The target was a bacterial DUF4314 domain-containing protein.

Target sequence: MELEVGDSVIVKTGVVDPDFGFDIGGWQGRVKEVDDDDMVFIAWDSVTLQQMGLDLIIRCENENLDWQVMTLWQTEVEKTMSRDSKKDVISATSVLKLEIIDDPRFNAYQ

Starting nanobody, numbered sequentially along the chain: QVQLQESGGGLVQAGGSLRLSCAASEHSSSILQMGWFRQAPGKEREFVAAIQKFGGSTYYADSVKGRFTISRDNAKRTQYLQMSSLKPEDTAVYYCAASDGRWPTTSESNFDYWGQGTQVTVSS

All structures and binding effects described here were predicted by computation, and none was measured.

The first design combined p.Leu32Thr in CDR1 with p.Arg102Gln in CDR3. Leu32 had rested against target Met39 and Thr71. Arg102 had formed a salt bridge with target Glu76 and backbone hydrogen bonds with Asp19 and Thr71. The variant was predicted to be strongly affinity-lowering, and no reliable bound structure emerged. Losing the positive charge or the hydrophobic packing could have been responsible.

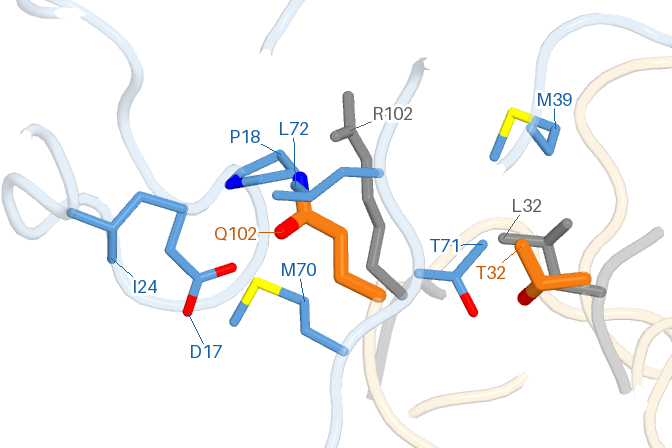
Replacements p.Arg102Gln and p.Leu32Thr near target Pro18, Met39 and Thr71, with old side chains gray, new ones orange and target residues blue. These views use one predicted model apiece and draw its polar contacts as dashes; a bond that most other predictions lack is treated as absent in the text.

Next came p.Gly55Arg in CDR2 and p.Thr105Gly in CDR3. Gly55 had grazed target Glu33, while Thr105 had hydrogen-bonded to the backbone of target Asn64. Predicted binding went down sharply, again without a trustworthy placement. Glycine has no side chain to make that bond, and arginine may have crowded CDR2, but the effects could not be separated.

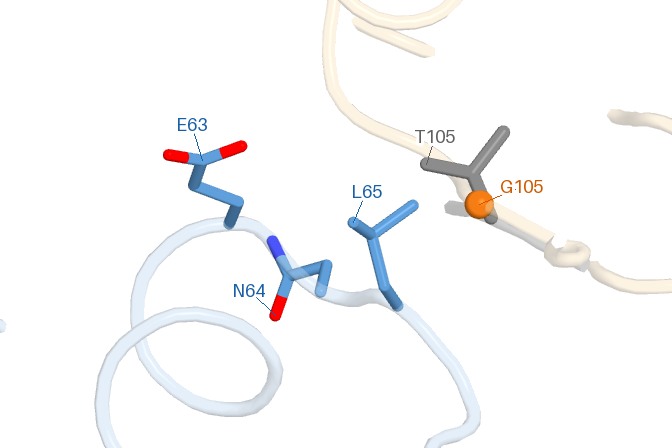
Replacement p.Thr105Gly beside target Glu63, Asn64 and Leu65.

Replacement p.Ser29Asn altered a CDR1 residue that only brushed target Asp37. In the model it looked like neither a better nor a worse binder than the parent sequence, still the starting nanobody. Asn29 found no lasting contact, suggesting a peripheral position.

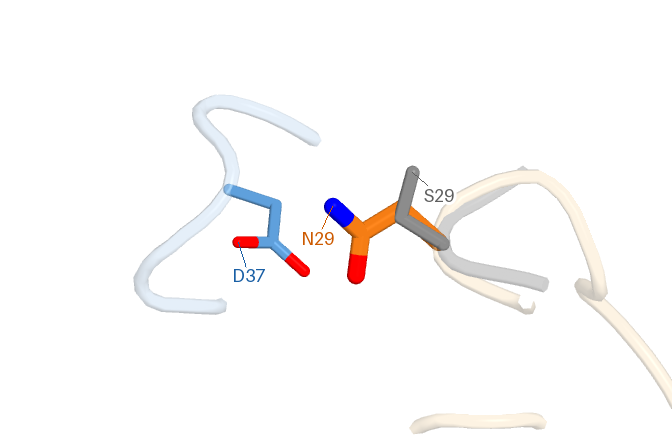
Replacement p.Ser29Asn near target Asp37.

Another design paired p.Ser57Ile in CDR2 with p.Gly101Leu in CDR3. Ser57 had lain against target Phe41, and Gly101 had skimmed target Asp19. The pair was predicted to be affinity-enhancing and became the parent sequence. Ile57 kept the Phe41 contact, while Leu101 packed against target Asp19 and Phe20, though a few contacts elsewhere disappeared. Both placed hydrophobic side chains beside aromatic rings, a plausible benefit that could not be assigned to either alone.

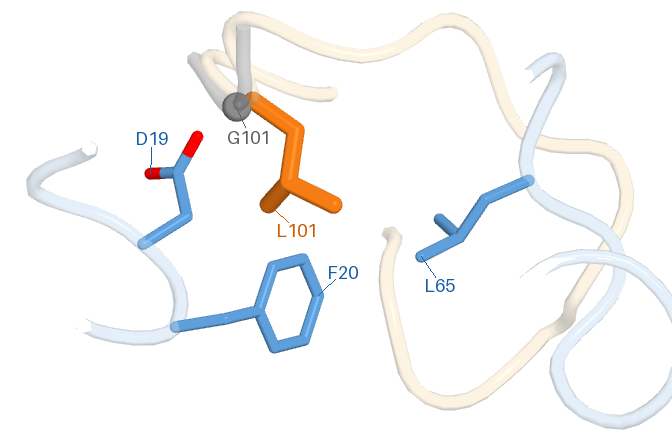
Replacement p.Gly101Leu with target Asp19, Phe20 and Leu65.

On this new background, p.Ser29Asn was tried again, with Ser29 still just within reach of target Asp37. Computed binding stayed put. Asn29 now packed against Asp37, but this contact apparently added little, and the replacement was not kept.

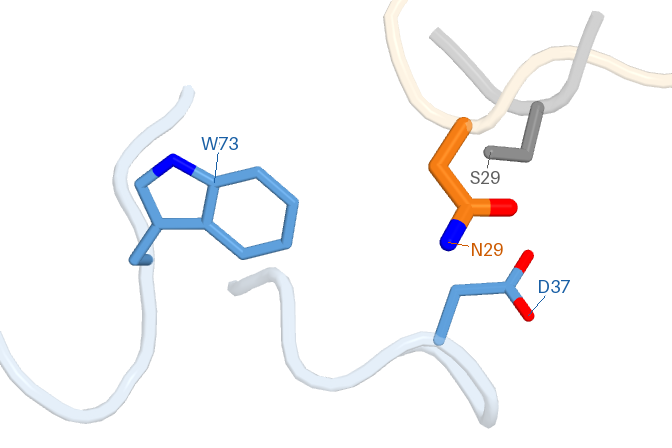
Replacement p.Ser29Asn with target Asp37 and Trp73.

The following design combined p.Gln52Ile and p.Phe54Leu in CDR2 with p.Leu101Pro. Gln52 had touched target Phe41; Phe54 had covered target Glu33, Asp35, Phe41 and Thr71; and Leu101 had met target Asp19 and Phe20. The variant looked like a worse binder than the parent sequence in the prediction. Ile52 retained Phe41, and Leu54 traded Thr71 for target Met39 and Val40, but Pro101 held no stable contact. Proline may have constrained CDR3 unfavorably, though the other replacements could also have contributed.

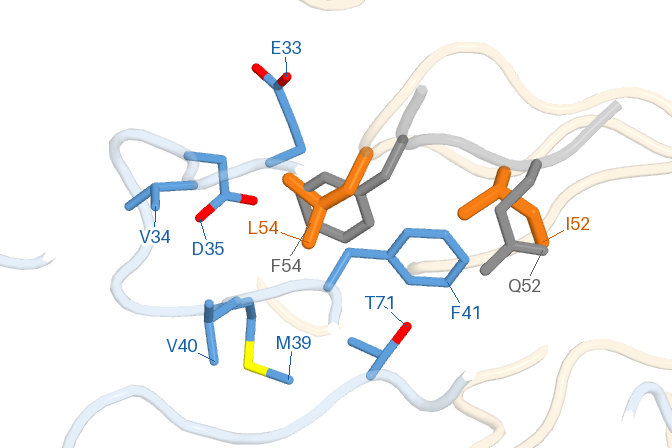
Replacements p.Phe54Leu and p.Gln52Ile with target Glu33, Asp35, Met39, Val40 and Phe41.

Replacements p.Leu101Ile, p.Trp103Phe and p.Pro104Tyr then altered CDR3 together. Leu101 had contacted target Asp19 and Phe20. Trp103 had hydrogen-bonded to target Asp17 amid Phe20, Phe22, Trp27, Cys60, Leu65, Trp67 and Met70, and Pro104 had sat against target Asp66 and Val69. The combination was computed to be strongly affinity-lowering. Ile101 kept its partners, but Phe103 lost Asp17, Trp27 and Trp67, and Tyr104 exchanged packing on Asp66 and Val69 for Phe41. Phenylalanine is smaller than tryptophan and lacks its ring NH, so it probably fitted this pocket poorly. Removing proline may also have loosened the loop.

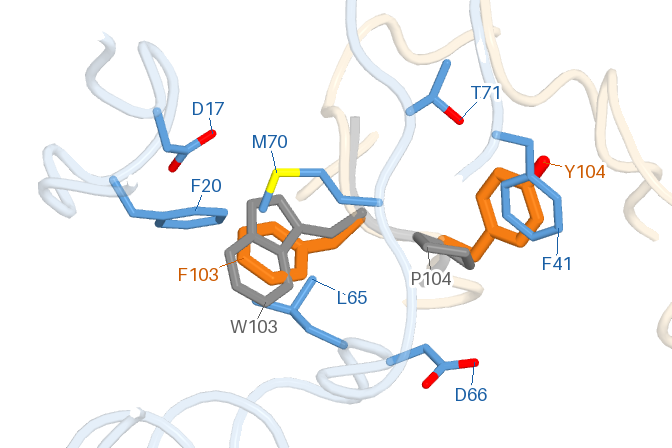
Replacements p.Trp103Phe and p.Pro104Tyr with target Asp17, Phe20, Phe41, Asp66 and Met70.

A further design joined p.Phe54Leu to p.Leu101Gly, changing the residue over target Glu33, Asp35, Phe41 and Thr71 and the one beside target Asp19 and Phe20. Predicted binding held about level. Leu54 again reached target Met39 and Val40, while Gly101 only grazed Asp19. Either both replacements mattered little or a gain offset a loss. Neither was carried forward.

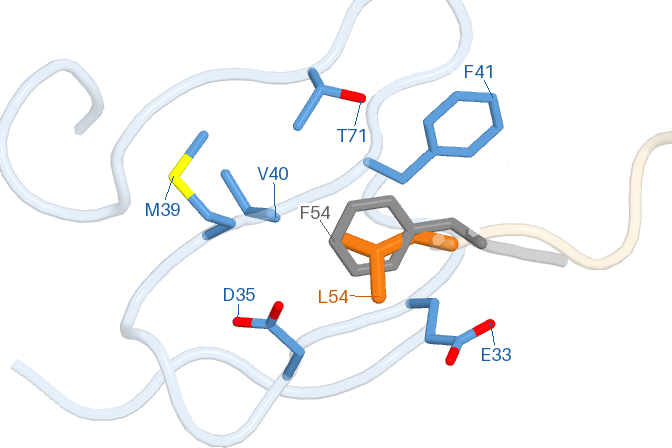
Replacement p.Phe54Leu with target Glu33, Asp35, Met39, Val40, Phe41 and Thr71.

Replacement p.Arg102Tyr was made alone, at the residue that had packed against target Pro18, Met70 and Thr71 and paired with Glu76. As modelled, it looked like a much worse binder than the parent sequence. Tyr102 preserved the packing and backbone hydrogen bonds, even adding contact with target Leu72 and a hydrogen bond to Trp73. The salt bridge was gone, however, suggesting that on this acidic target the charge was worth more than extra contact.

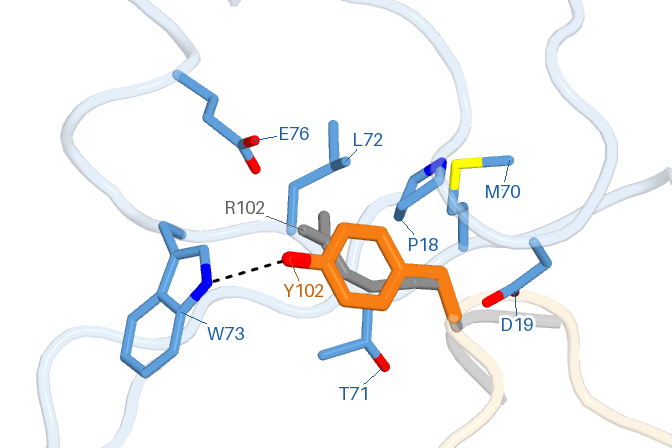
Replacement p.Arg102Tyr with target Pro18, Thr71, Leu72, Trp73 and Glu76.

In CDR2, p.Tyr59Lys changed a residue that had hydrogen-bonded to target Asp66. The variant was predicted to be affinity-preserving and was not retained. Lys59 formed no persistent contact, despite the nearby negative charge. The original hydrogen bond therefore seemed dispensable.

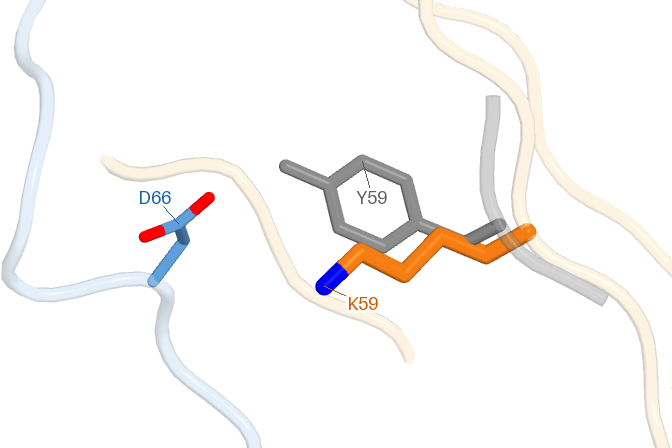
Replacement p.Tyr59Lys near target Asp66.

Replacement p.Phe54Val returned to the ring lying on target Glu33, Asp35, Phe41 and Thr71. Computed binding went up markedly, and this design became the parent sequence. Val54 left Thr71 and settled against target Glu33, Val34, Asp35, Met39, Val40 and Phe41. Elsewhere, binder Leu32, Trp103 and Pro104 regained packing on target Met39, Asp19 and Phe41, respectively. A compact, branched side chain may have let the loops seat better against these strands. Leucine had made similar contacts without a net gain, but only alongside other replacements.

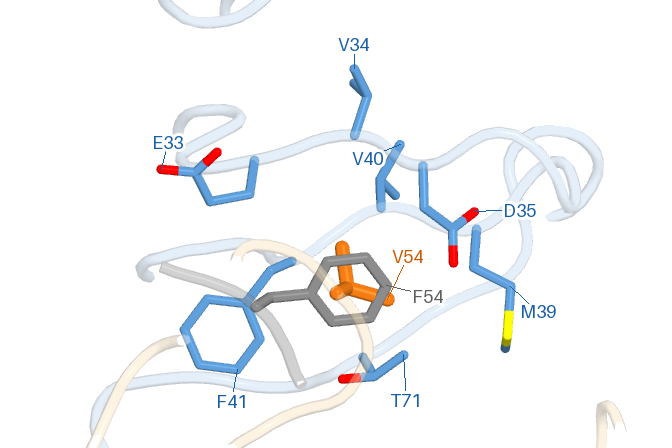
Replacement p.Phe54Val with target Glu33, Val34, Asp35, Met39, Val40 and Phe41.

Next, p.Ile57Tyr accompanied p.Arg102Thr. Ile57 had leaned on target Glu33 and Phe41, and Arg102 had supplied the salt bridge to target Glu76. The variant looked like a far worse predicted binder than the parent sequence, and no dependable complex was obtained. This fitted the other losses of Arg102, although the bulkier Tyr57 may have shared responsibility.

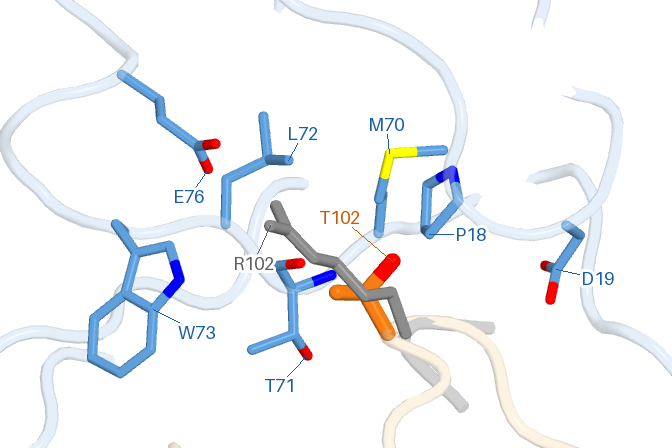
Replacement p.Arg102Thr with target Pro18, Asp19, Thr71 and Glu76.

The CDR3 replacements p.Leu101Asn and p.Ser107Arg changed a residue packed on target Asp19 and one lightly touching target Glu63 and Asn64. The pair was computed to be affinity-preserving and was set aside. Asn101 kept the Asp19 contact, while Arg107 packed on Glu63 and hydrogen-bonded to the backbone of target Asn62. No salt bridge formed, perhaps explaining why the added charge brought no evident benefit.

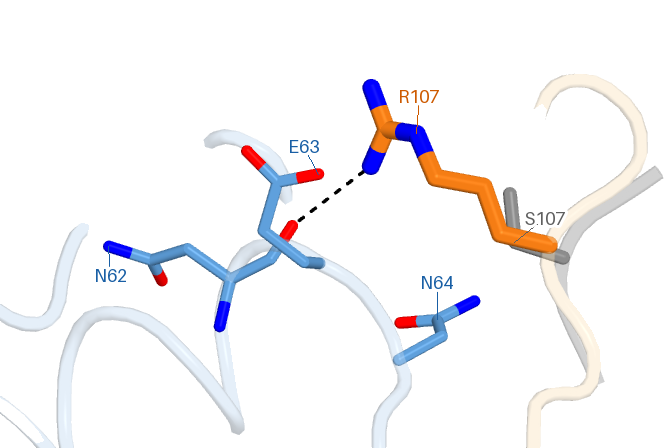
Replacement p.Ser107Arg with target Asn62, Glu63 and Asn64.

Replacement p.Ser29Asn was then made in the Val54 background, where Ser29 had no consistent target partner. Predicted binding stayed where it was, as did the parent sequence. Asn29 merely brushed target Asp37 and Met39, again consistent with a position at the rim.

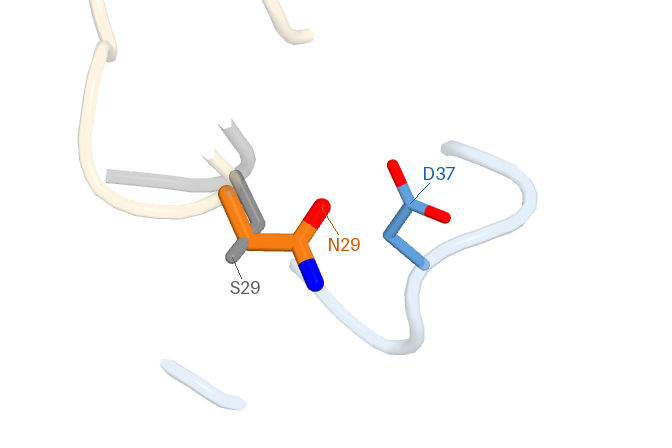
Replacement p.Ser29Asn beside target Asp37.

With p.Thr105Tyr, an aromatic ring replaced the small side chain bonded to the backbone of target Asn64. In the model this looked like a much worse binder than the parent sequence. Tyr105 hydrogen-bonded to target Asp19 and packed on Leu65, but the Asn64 bond vanished and binder Trp103 lost target Phe22. Threonine probably held its hydroxyl at a distance that tyrosine could not match, and which the earlier glycine could not supply at all.

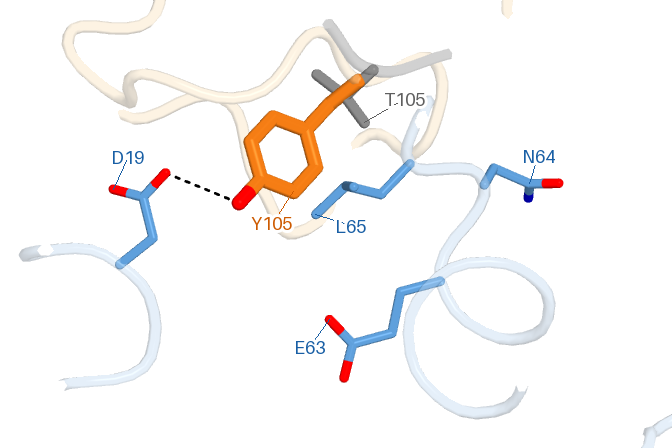
Replacement p.Thr105Tyr with target Asp19, Glu63, Asn64 and Leu65.

Replacement p.Leu32Tyr enlarged the CDR1 side chain resting on target Met39 and Thr71. The variant was predicted to be affinity-lowering. Tyr32 kept both partners, while binder Trp103 lost its packing on target Asp19. The ring may have shifted the nanobody, but the contacts gave no clear explanation.

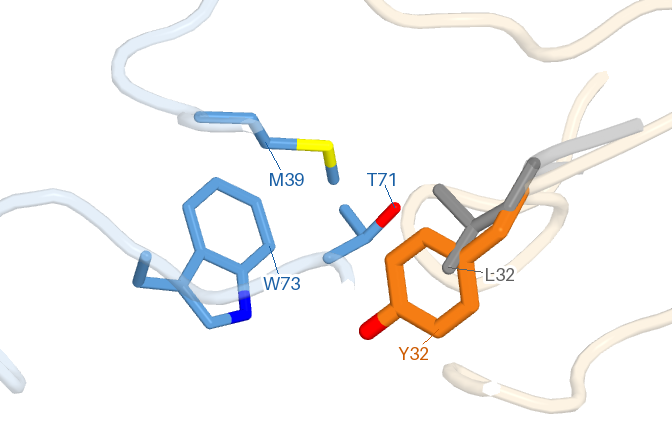
Replacement p.Leu32Tyr with target Met39, Thr71 and Trp73.

Replacement p.Leu32Trp put a still larger ring in place of the leucine on target Met39 and Thr71. Computed binding went down steeply. Trp32 reached onward to target Leu72 and Trp73, but binder Lys53 lost its salt bridge with target Asp35, and binder Gln52 left target Phe41. The added bulk seemingly displaced CDR2.

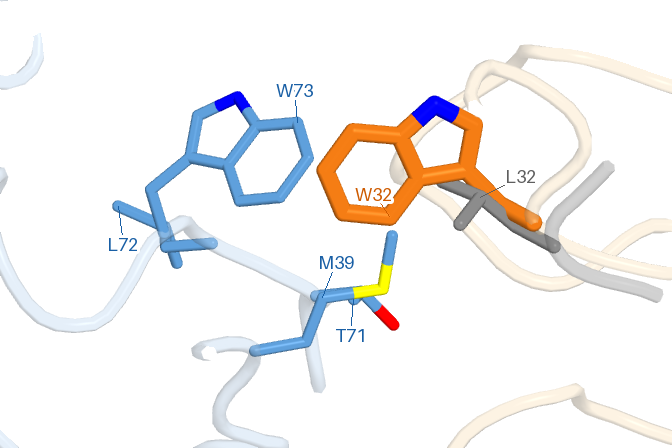
Replacement p.Leu32Trp with target Met39, Thr71, Leu72 and Trp73.

Another design combined p.Leu32Ser with p.Tyr59Ser, shrinking the residue on target Met39 and Thr71 and the one bonded to target Asp66. It looked like a worse predicted binder than the parent sequence. Ser32 kept only Thr71, Ser59 had no steady partner, and binder Trp103 lost its hydrogen bond to target Asp17 and some packing. Since position 59 had tolerated lysine, the loss of leucine was the likelier cause, though it was not isolated.

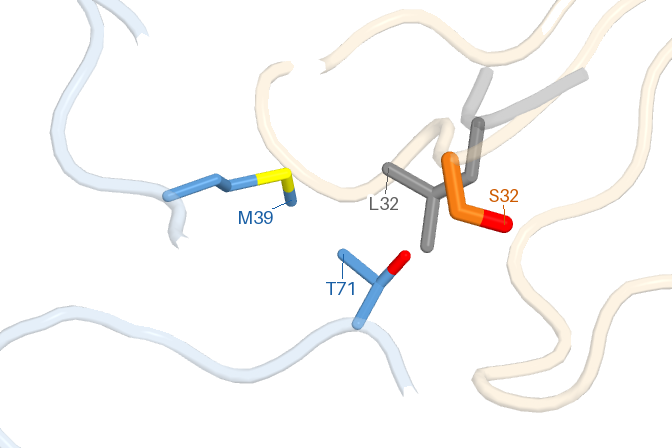
Replacement p.Leu32Ser with target Met39 and Thr71.

Replacements p.Asp100Asn, p.Ser107Gly and p.Phe111Tyr were made together in CDR3. Asp100 and Phe111 had lacked steady target contacts, and Ser107 had skimmed target Glu63 and Asn64. The variant was predicted to be affinity-enhancing and became the parent sequence. Asn100 grazed target Asp19, Gly107 grazed Asn64, and Tyr111 had no stable partner, while binder Asn110 gained a hydrogen bond to the backbone of Glu63. Asp100 had approached the like-charged Asp19 in several earlier designs, so neutralizing it may have relieved repulsion. No single replacement could be credited, however.

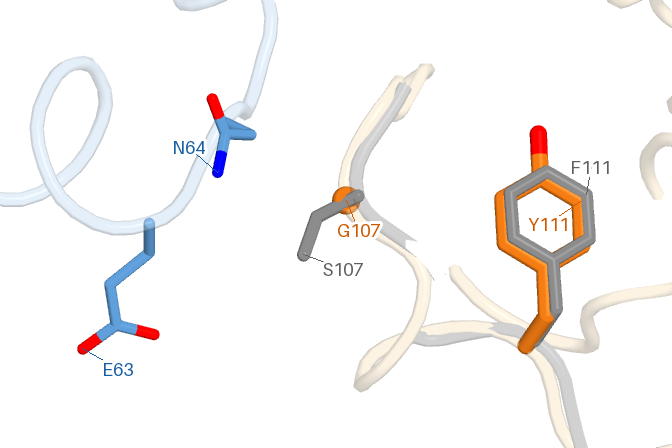
Replacements p.Ser107Gly and p.Phe111Tyr with target Glu63 and Asn64.

That design was the best overall, carrying p.Phe54Val, p.Ser57Ile, p.Asp100Asn, p.Gly101Leu, p.Ser107Gly and p.Phe111Tyr. It was predicted to bind far better than the starting nanobody, with a confidently modelled interface.

Final sequence: QVQLQESGGGLVQAGGSLRLSCAASEHSSSILQMGWFRQAPGKEREFVAAIQKVGGITYYADSVKGRFTISRDNAKRTQYLQMSSLKPEDTAVYYCAASNLRWPTTGESNYDYWGQGTQVTVSS

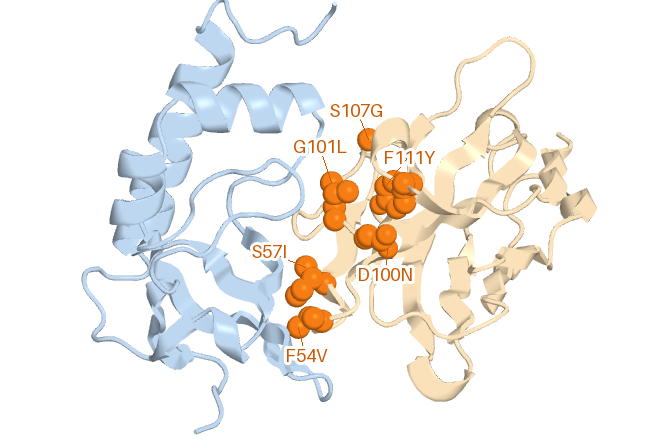
The whole final complex, with the target pale blue, the binder pale orange and side chains that differ from the start shown as orange spheres.

Taken together, the predictions favored a binder anchored through CDR3. Arg102 supplied a positive charge for target Glu76, Trp103 filled a hydrophobic pocket while bonding to target Asp17, and Thr105 offered a short hydroxyl-bearing side chain to the backbone of target Asn64. Pro104 and Thr106 added backbone pairing with target Asp66 and Asn64. The support for Trp103 and Pro104 came from their contacts and one combined design.

Around that anchor, the predictions favored aliphatic side chains of fitting size: most clearly valine at binder position 54, on the target strands bearing Glu33 and Phe41, and leucine at 32, on target Met39 and Thr71. Ile57 and Leu101 helped as a pair, and Lys53 complemented target Asp35 and Asp37. A neutral residue at binder position 100 was plausibly useful, while 29, 59 and 107 appeared more tolerant. The changes to avoid were removing the charge at 102, putting aromatic bulk at 32 or 105, and probably shrinking 32 or 103. Extra contacts did not raise predicted binding when they came at the expense of these interactions.